# A nanobody against the strand and helix surface of UPF0235 protein EYP97_04080

This site on EYP97_04080, a UPF0235 protein from Actinomycetota, posed a mixed chemical problem. A tryptophan and several aliphatic side chains lay among arginines and acidic residues, so a binder had to cover nonpolar surface while leaving charged groups paired or solvated. All structures and binding effects described here were computed, not measured.

Target sequence: MTRRVSDLTGLWCVLEVRVTPNARRNDVRLVEGTIRIRVGAAPEDGRATEAARRALARALGLRRPAVNLEVGATSRTKRFRVNGIDGSEALRRLAG

Starting nanobody: EVQLVESGGGLVQAGGSLRLFCAASGFTFSDYDFAWLRQAPGKRREWVAYITRDGQKYYADSVRDRFTISRDNAKNTVSLQMNSLKPEDTAIYFCAAFYFERDPGGGSELVGEHWGQGTQVTVSS

Predicted structure:
């Protein structure tokens, strides 16, 4: 019981993203300060949202449960809560 | 009015050094993270170096051990010391500032960003 403190007292951030569904390829890009996610998933809101959530988790090097939608279920502009890293670390990981 | 103004760019031979400066005004400098990015012709803008408000430094693999980012909160400047320059370092270098709204519970969100106009660095072989 000496090493599991980070997840309970750890950092988190909210990331605003713009999602383009029905794209020819999947990617996650940081264009200046704007996170843009393209997904091949169908235009149905739930499928594109889930695809974006998974793409973001992968791009950040985090497991999927660390990334959760907070706002924007029916919007192309979505806000995700990301657990385990702060916003500056998230930007650094996406800038790569 | 918020401004980031880069300087120190120029022409240098491969193996040489340059020091870039970014002068910031119009905001509380010590509250911001800063980054240097660069854009070579025909390429996407890429991250080069990042310094947090608390002074932690991060570098792209391609410049690790050759470049050093620093900040001076008293002078409102960020610098990039570039040593052992290579022709592939040729690019327009941009200074960027990022403001994170922070929550006492450990949360953060990017809510402000500012960009400079860039300074050209050309490394000849």
């Amino acid at each position: 019981m000496t090493r599991r403190v980070s997840d309970l007292t750890g950092l988190w951030c909210v990331l605003e993203v713009r999602v383009t569904p029905n794209a020819r390829r999947n990617d996650v890009r940081l264009v200046e300060g704007t996170i843009r996610i393209r997904v091949g998933a169908a235009p149905e809101d739930g499928r594109a949202t889930e695809a974006a959530r998974r793409a973001l988790a992968r791009a950040l090097g985090l497991r999927r449960p660390a990334v959760n939608l907070e706002v924007g279920a029916t919007s192309r502009t979505k806000r995700f809560r990301v657990n385990g890293i702060d916003g500056s670390e998230a930007l650094r990981r996406l800038a790569g | 009015e918020v401004q980031l103004v880069e300087s120190g760019g120029g022409l240098v031979q491969a193996g040489g050094s340059l020091r870039l400066f970014c002068a910031a005004s119009g905001f509380t400098f010590s509250d911001y993270d800063f980054a240097w990015l660069r854009q070579a012709p025909g390429k996407r803008r890429e991250w080069v170096a990042y310094i947090t408000r608390d002074g932690q430094k991060y570098y792209a693999d391609s410049v690790r051990d050759r470049f050093t980012i620093s900040r001076d909160n008293a002078k409102n400047t960020v610098s990039l010391q570039m040593n052992s320059l290579k022709p592939e370092d040729t690019a327009i270098y941009f200074c960027a500032a990022f403001y994170f709204e922070r929550d006492p519970g450990g949360g953060s969100e990017l809510v402000g960003e500012h960009w400079g106009q860039g300074t050209q660095v050309t490394v000849s072989s």

Numbering is sequential along each chain and follows no antibody scheme. Each design was made from the best one so far, called the reference, and compared with it.

## The CDR3 loop and CDR2

The first design carried D103->F in CDR3, where the aspartate lay against target W12. The predicted binding verdict was favorable, and this became the reference. F103 kept that contact, and an aromatic ring probably suited the indole better than a carboxylate had, although binder R102 lost its salt bridge to target D86.

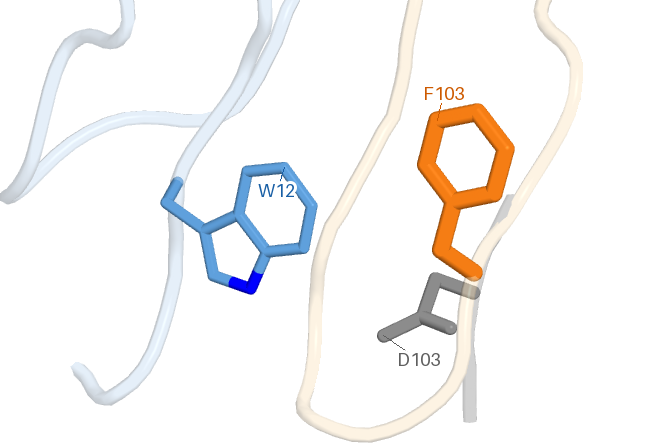
D103->F beside target W12, with the old side chain in gray, the new one in orange and the target in blue. Each close-up shows one of several predicted models, with close polar atoms joined by dashes; some don't hold up in repeat predictions, and the text doesn't count them.

Q56->R changed a CDR2 glutamine that had no lasting contact with the target. It was expected to leave the complex about as stable as before, and was not kept. The arginine found no steady partner either.

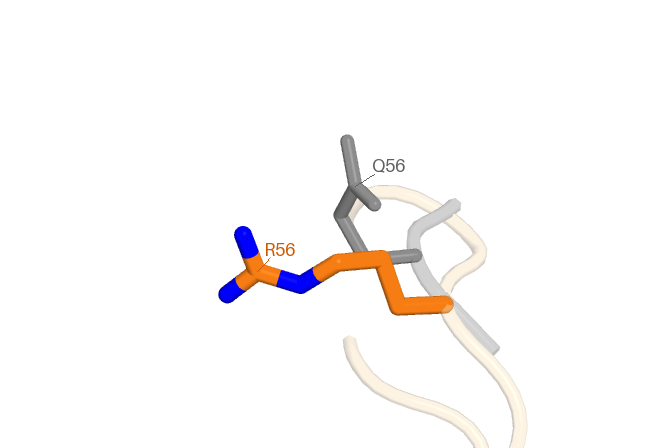
Q56->R, with no target residue near enough to be drawn.

G107->W replaced a CDR3 glycine that grazed target W12. Modelled engagement with the target was severely impaired. No reliable bound structure emerged, perhaps because the loop had no room for an indole or needed glycine's backbone freedom.

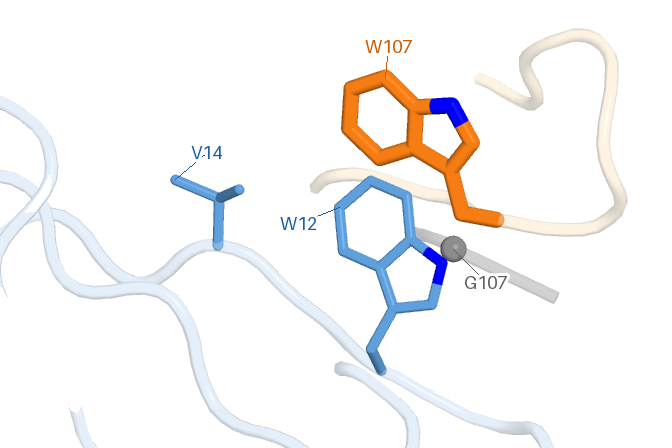
G107->W laid onto the reference pose, with target W12 and V14.

## The target's E32 loop and R92 helix

E113->Q altered a CDR3 glutamate that rested on target G33 and hydrogen-bonded to its backbone. The mutation was predicted to favor complex formation, and it joined F103 in the reference. Q113 bonded to the backbone of target E32 instead. Removing a negative charge near that acidic residue plausibly helped, as may the loss of a close approach between binder E109 and target E16.

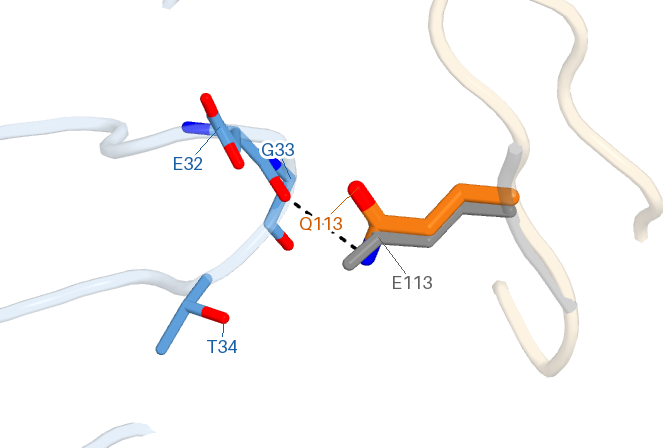
E113->Q with target E32, G33 and T34.

Y58->D replaced a CDR2 tyrosine that leaned on target R92. The variant was computed to bind less tightly than the reference. D58 still touched R92 but formed no salt bridge, and binder Q113 lost its hydrogen bond. A short carboxylate may have cost more to desolvate than it recovered.

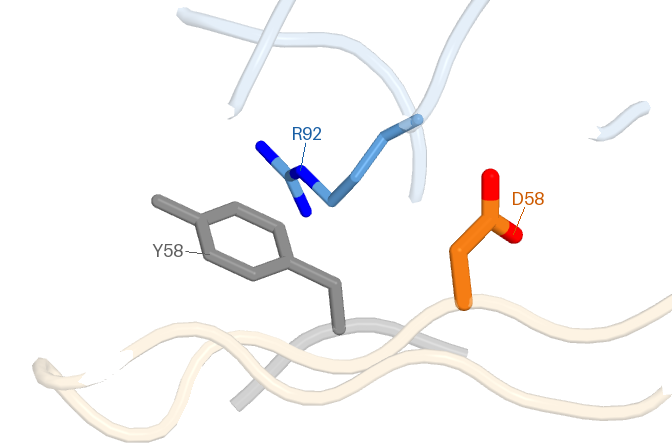
Y58->D with target R92.

Another design paired Y58->D with Q113->F, changing the residues that met target R92 and the backbone of target E32. It was predicted to be a much weaker binder than the reference. D58 only brushed the target, F113 settled against target L30 and G33, and binder R45 lost its salt bridge to E32. Since Y58->D alone had cost less, the phenylalanine, whose ring cannot replace the amide's hydrogen bond, probably added to the damage.

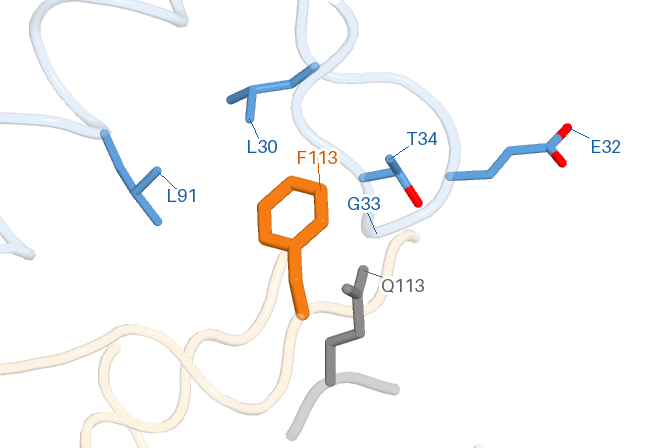
Q113->F with target L30, E32, G33, T34 and L91.

G105->V and Q113->H came together. The glycine's backbone had bonded to target W12, and the glutamine to the backbone of target E32. The computed verdict was neutral, so the reference stood. Both hydrogen bonds survived and H113 also touched target G33, suggesting that another polar side chain could do glutamine's job.

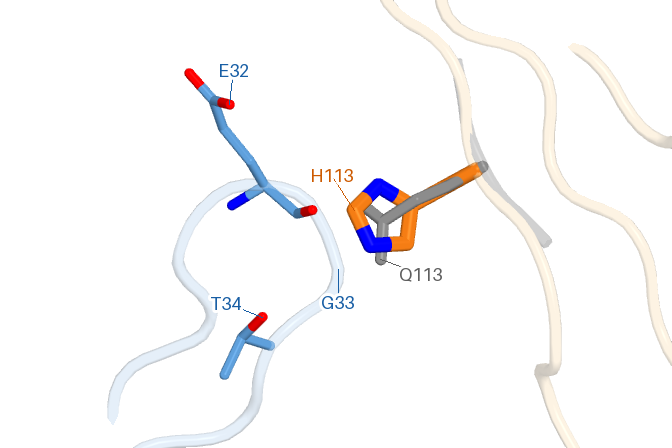
Q113->H with target E32, G33 and T34.

## CDR3 around target W12

G107->L put leucine in place of the glycine that skimmed target W12. It was expected to weaken the complex greatly. As with tryptophan, the binder could not be placed reliably, which again suggested a need for glycine's size or flexibility.

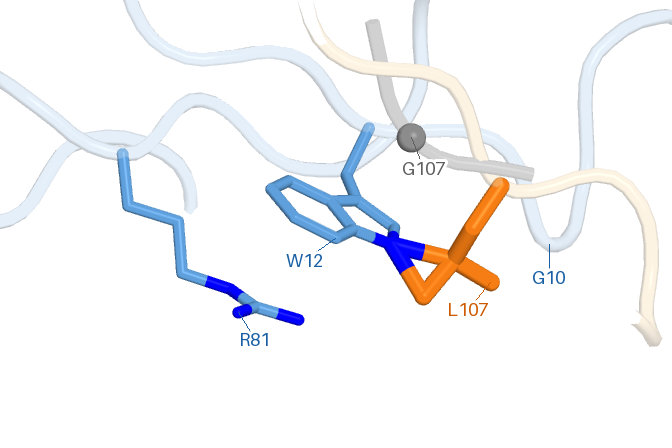
G107->L with target G10, W12 and R81.

G106->Y changed the neighboring glycine, which shared a main-chain hydrogen bond with target W12. Predicted engagement was impaired. The bond persisted and the ring reached target L11, so the contacts did not explain the loss, though strain in the loop was one possibility.

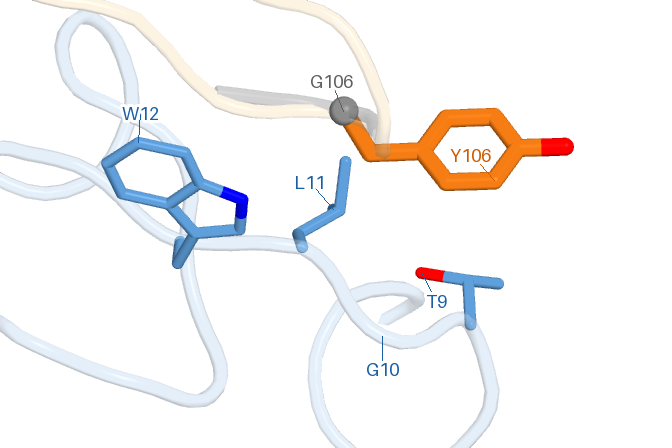
G106->Y with target T9, G10, L11 and W12.

F103->G removed the ring lying against target W12. In the model, this strongly disfavored complex formation. No dependable binding mode remained, consistent with the ring anchoring the loop, although added flexibility may also have contributed.

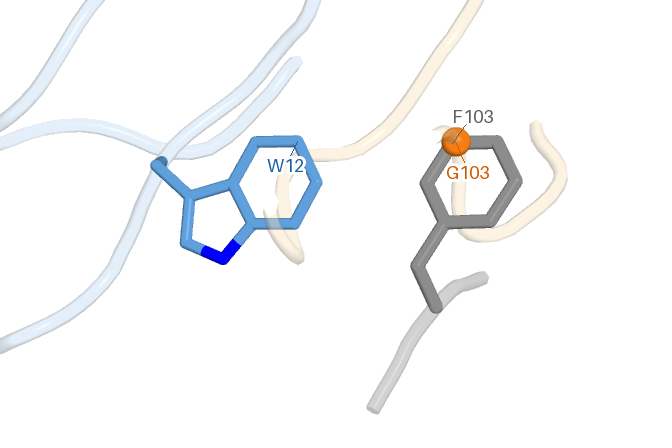
F103->G laid onto the reference pose, with target W12.

G105->N was combined with L110->Q, altering the glycine bonded to target W12 and a CDR3 leucine that contacted target L91. The variant was predicted to bind far less tightly, and its bound arrangement was uncertain. A polar amide beside L91 was a plausible cause, but neither mutation was tried alone.

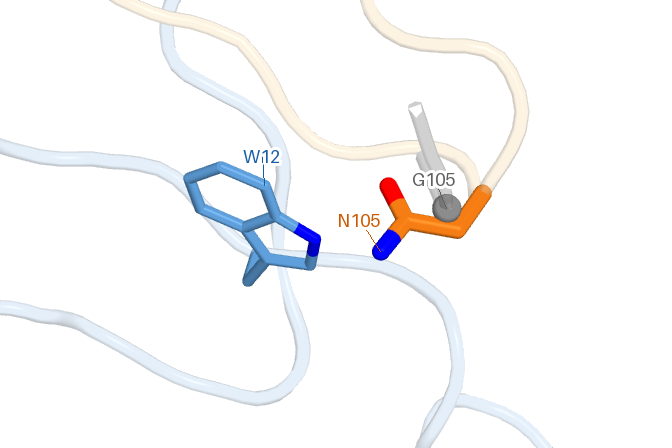
G105->N with target W12.

P104->I replaced a CDR3 proline in only glancing contact with target W12. This design was computed to be the weaker binder. Isoleucine made no better contact, and binder Q113 lost its hydrogen bond. Proline's rigid ring may have helped to shape the loop.

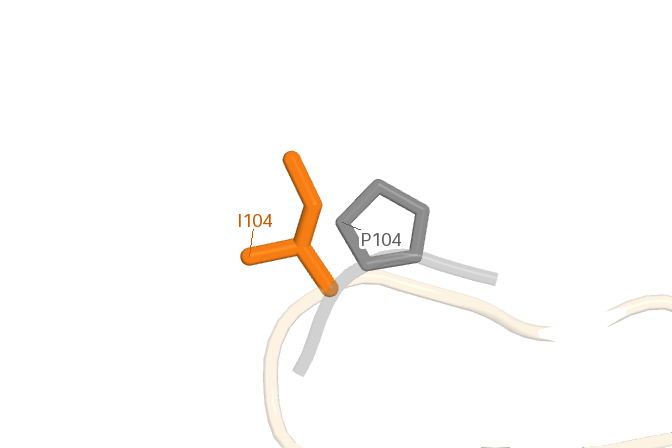
P104->I, with no target residue close enough to be shown.

G106->F returned to the glycine paired with the backbone of target W12. The modelled verdict was unfavorable. Phenylalanine kept the bond and touched target L11 just as tyrosine had, so the tyrosine hydroxyl was unlikely to have been the problem.

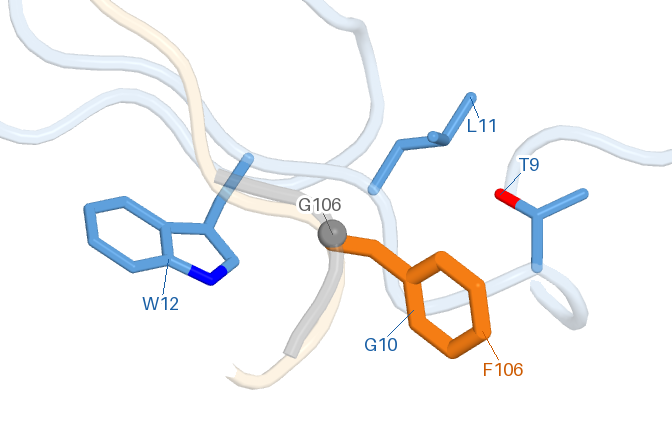
G106->F with target T9, G10, L11 and W12.

G105->L and G107->S replaced two glycines, the first bonded to target W12 and the second scarcely touching it. The pair was expected to weaken the complex sharply, and it yielded no trustworthy structure. Earlier results at both positions pointed toward the serine, but this design could not separate the two effects.

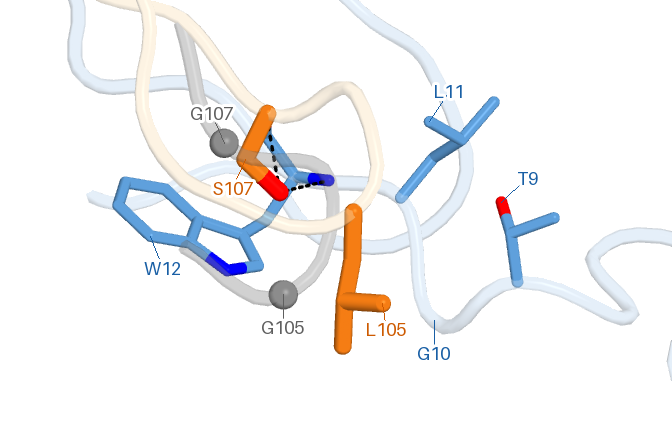
G107->S and G105->L with target T9, G10, L11 and W12.

G106->W placed an indole on the glycine that shared a backbone bond with target W12. Engagement was predicted to suffer. The bond held, and the side chain lay against target G10 and L11. All three aromatics had added contact yet ranked below glycine, suggesting that loop geometry mattered more here than covered surface.

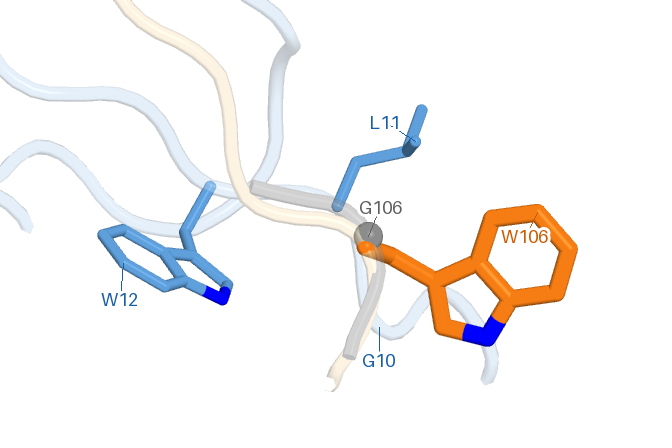
G106->W with target G10, L11 and W12.

## CDR2 at the target helix, and the CDR3 backbone

Q56->R and Y58->N were made together, changing the glutamine without a steady partner and the tyrosine on target R92. The pair was computed to favor complex formation, and both entered the reference. R56 formed a salt bridge with target E89, despite lying near the like charge of R92. N58 rested against R92 and hydrogen-bonded to its backbone. Binder D33 and W47 gained hydrogen bonds to target S88 and the backbone of target L30, respectively, while binder Q113 lost its bond to target E32. Q56->R alone had been neutral in an earlier reference, so the smaller residue at 58 may have let CDR2 settle with the arginine in reach of E89. Y58->N was never tried alone.

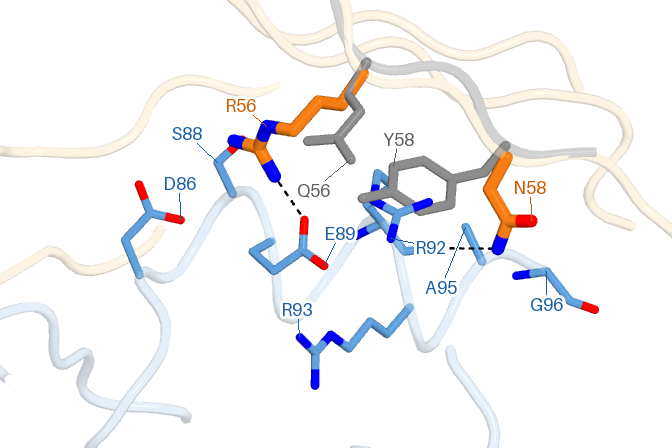
Y58->N and Q56->R, with the old binder laid onto the new pose, near target residues including S88, E89, R92 and A95.

Y59->T and G106->N altered a CDR2 tyrosine that brushed target G96 and the CDR3 glycine bonded to target W12. The variant was predicted to bind much less tightly than the reference. The binder shifted on the target, and T59 had no stable contact. N106 kept the backbone bond and touched target L11, as the aromatics had, but the loss could not be assigned to either mutation.

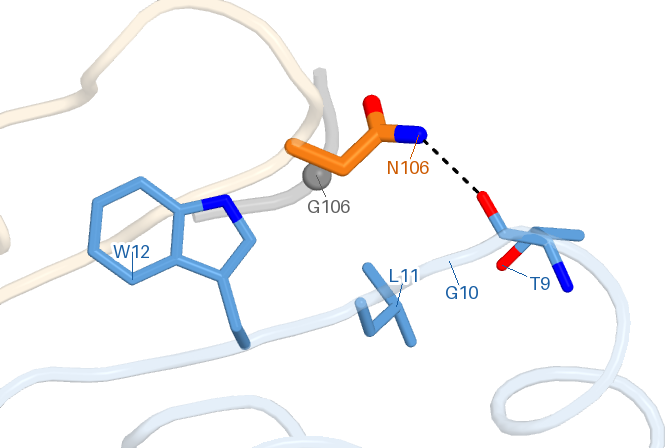
G106->N with target T9, G10, L11 and W12.

N58->W replaced the asparagine that lay against target R92 and bonded to its backbone. The variant was modelled as an about equally good binder, so N58 stayed. W58 gave up the hydrogen bond but covered target R92 and A95, and binder R56 gained a salt bridge to target D86. These gains may have offset contacts lost here and at binder W47 and Y50, so small size was apparently not essential at 58.

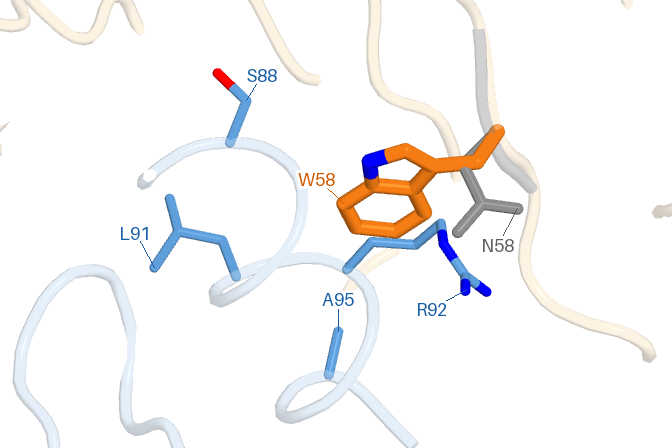
N58->W, with the old binder laid onto the new pose, near target S88, L91, R92 and A95.

## The whole interface

The best design carried Q56->R, Y58->N, D103->F and E113->Q. It was predicted to bind far better than the starting nanobody, and its interface was modelled with confidence.

Its sequence: EVQLVESGGGLVQAGGSLRLFCAASGFTFSDYDFAWLRQAPGKRREWVAYITRDGRKNYADSVRDRFTISRDNAKNTVSLQMNSLKPEDTAIYFCAAFYFERFPGGGSELVGQHWGQGTQVTVSS

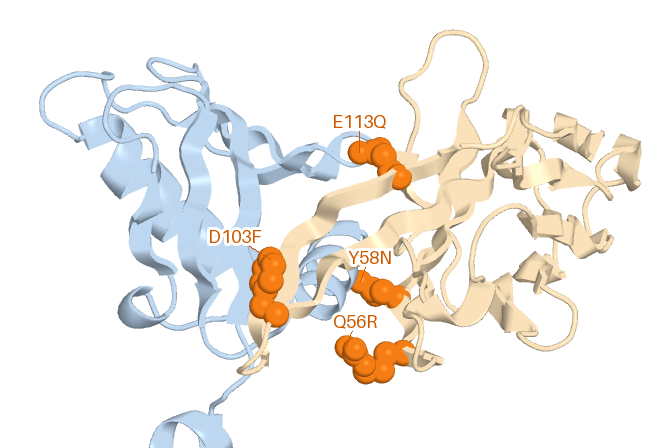
The final complex, with the target in pale blue, the binder in pale orange and the side chains that differ from the start as orange spheres.

The predictions favored a CDR3 that met target W12 with an aromatic ring at 103 and backbone hydrogen bonds from 105, 106 and 108, while keeping proline at 104 and glycine at 106 and 107. Binder F98 and F100 covered target L91, and binder R45 and E109 formed salt bridges with target E32 and R79, though none of these four was varied. At 113, an uncharged hydrogen-bonding side chain fared best. Against the helix, the predictions favored arginine at 56 together with asparagine or tryptophan at 58. They argued against replacing either glycine at 106 or 107, even for extra contact, and against removing the ring at 103, putting an acid at 58 or 113, and probably putting phenylalanine at 113.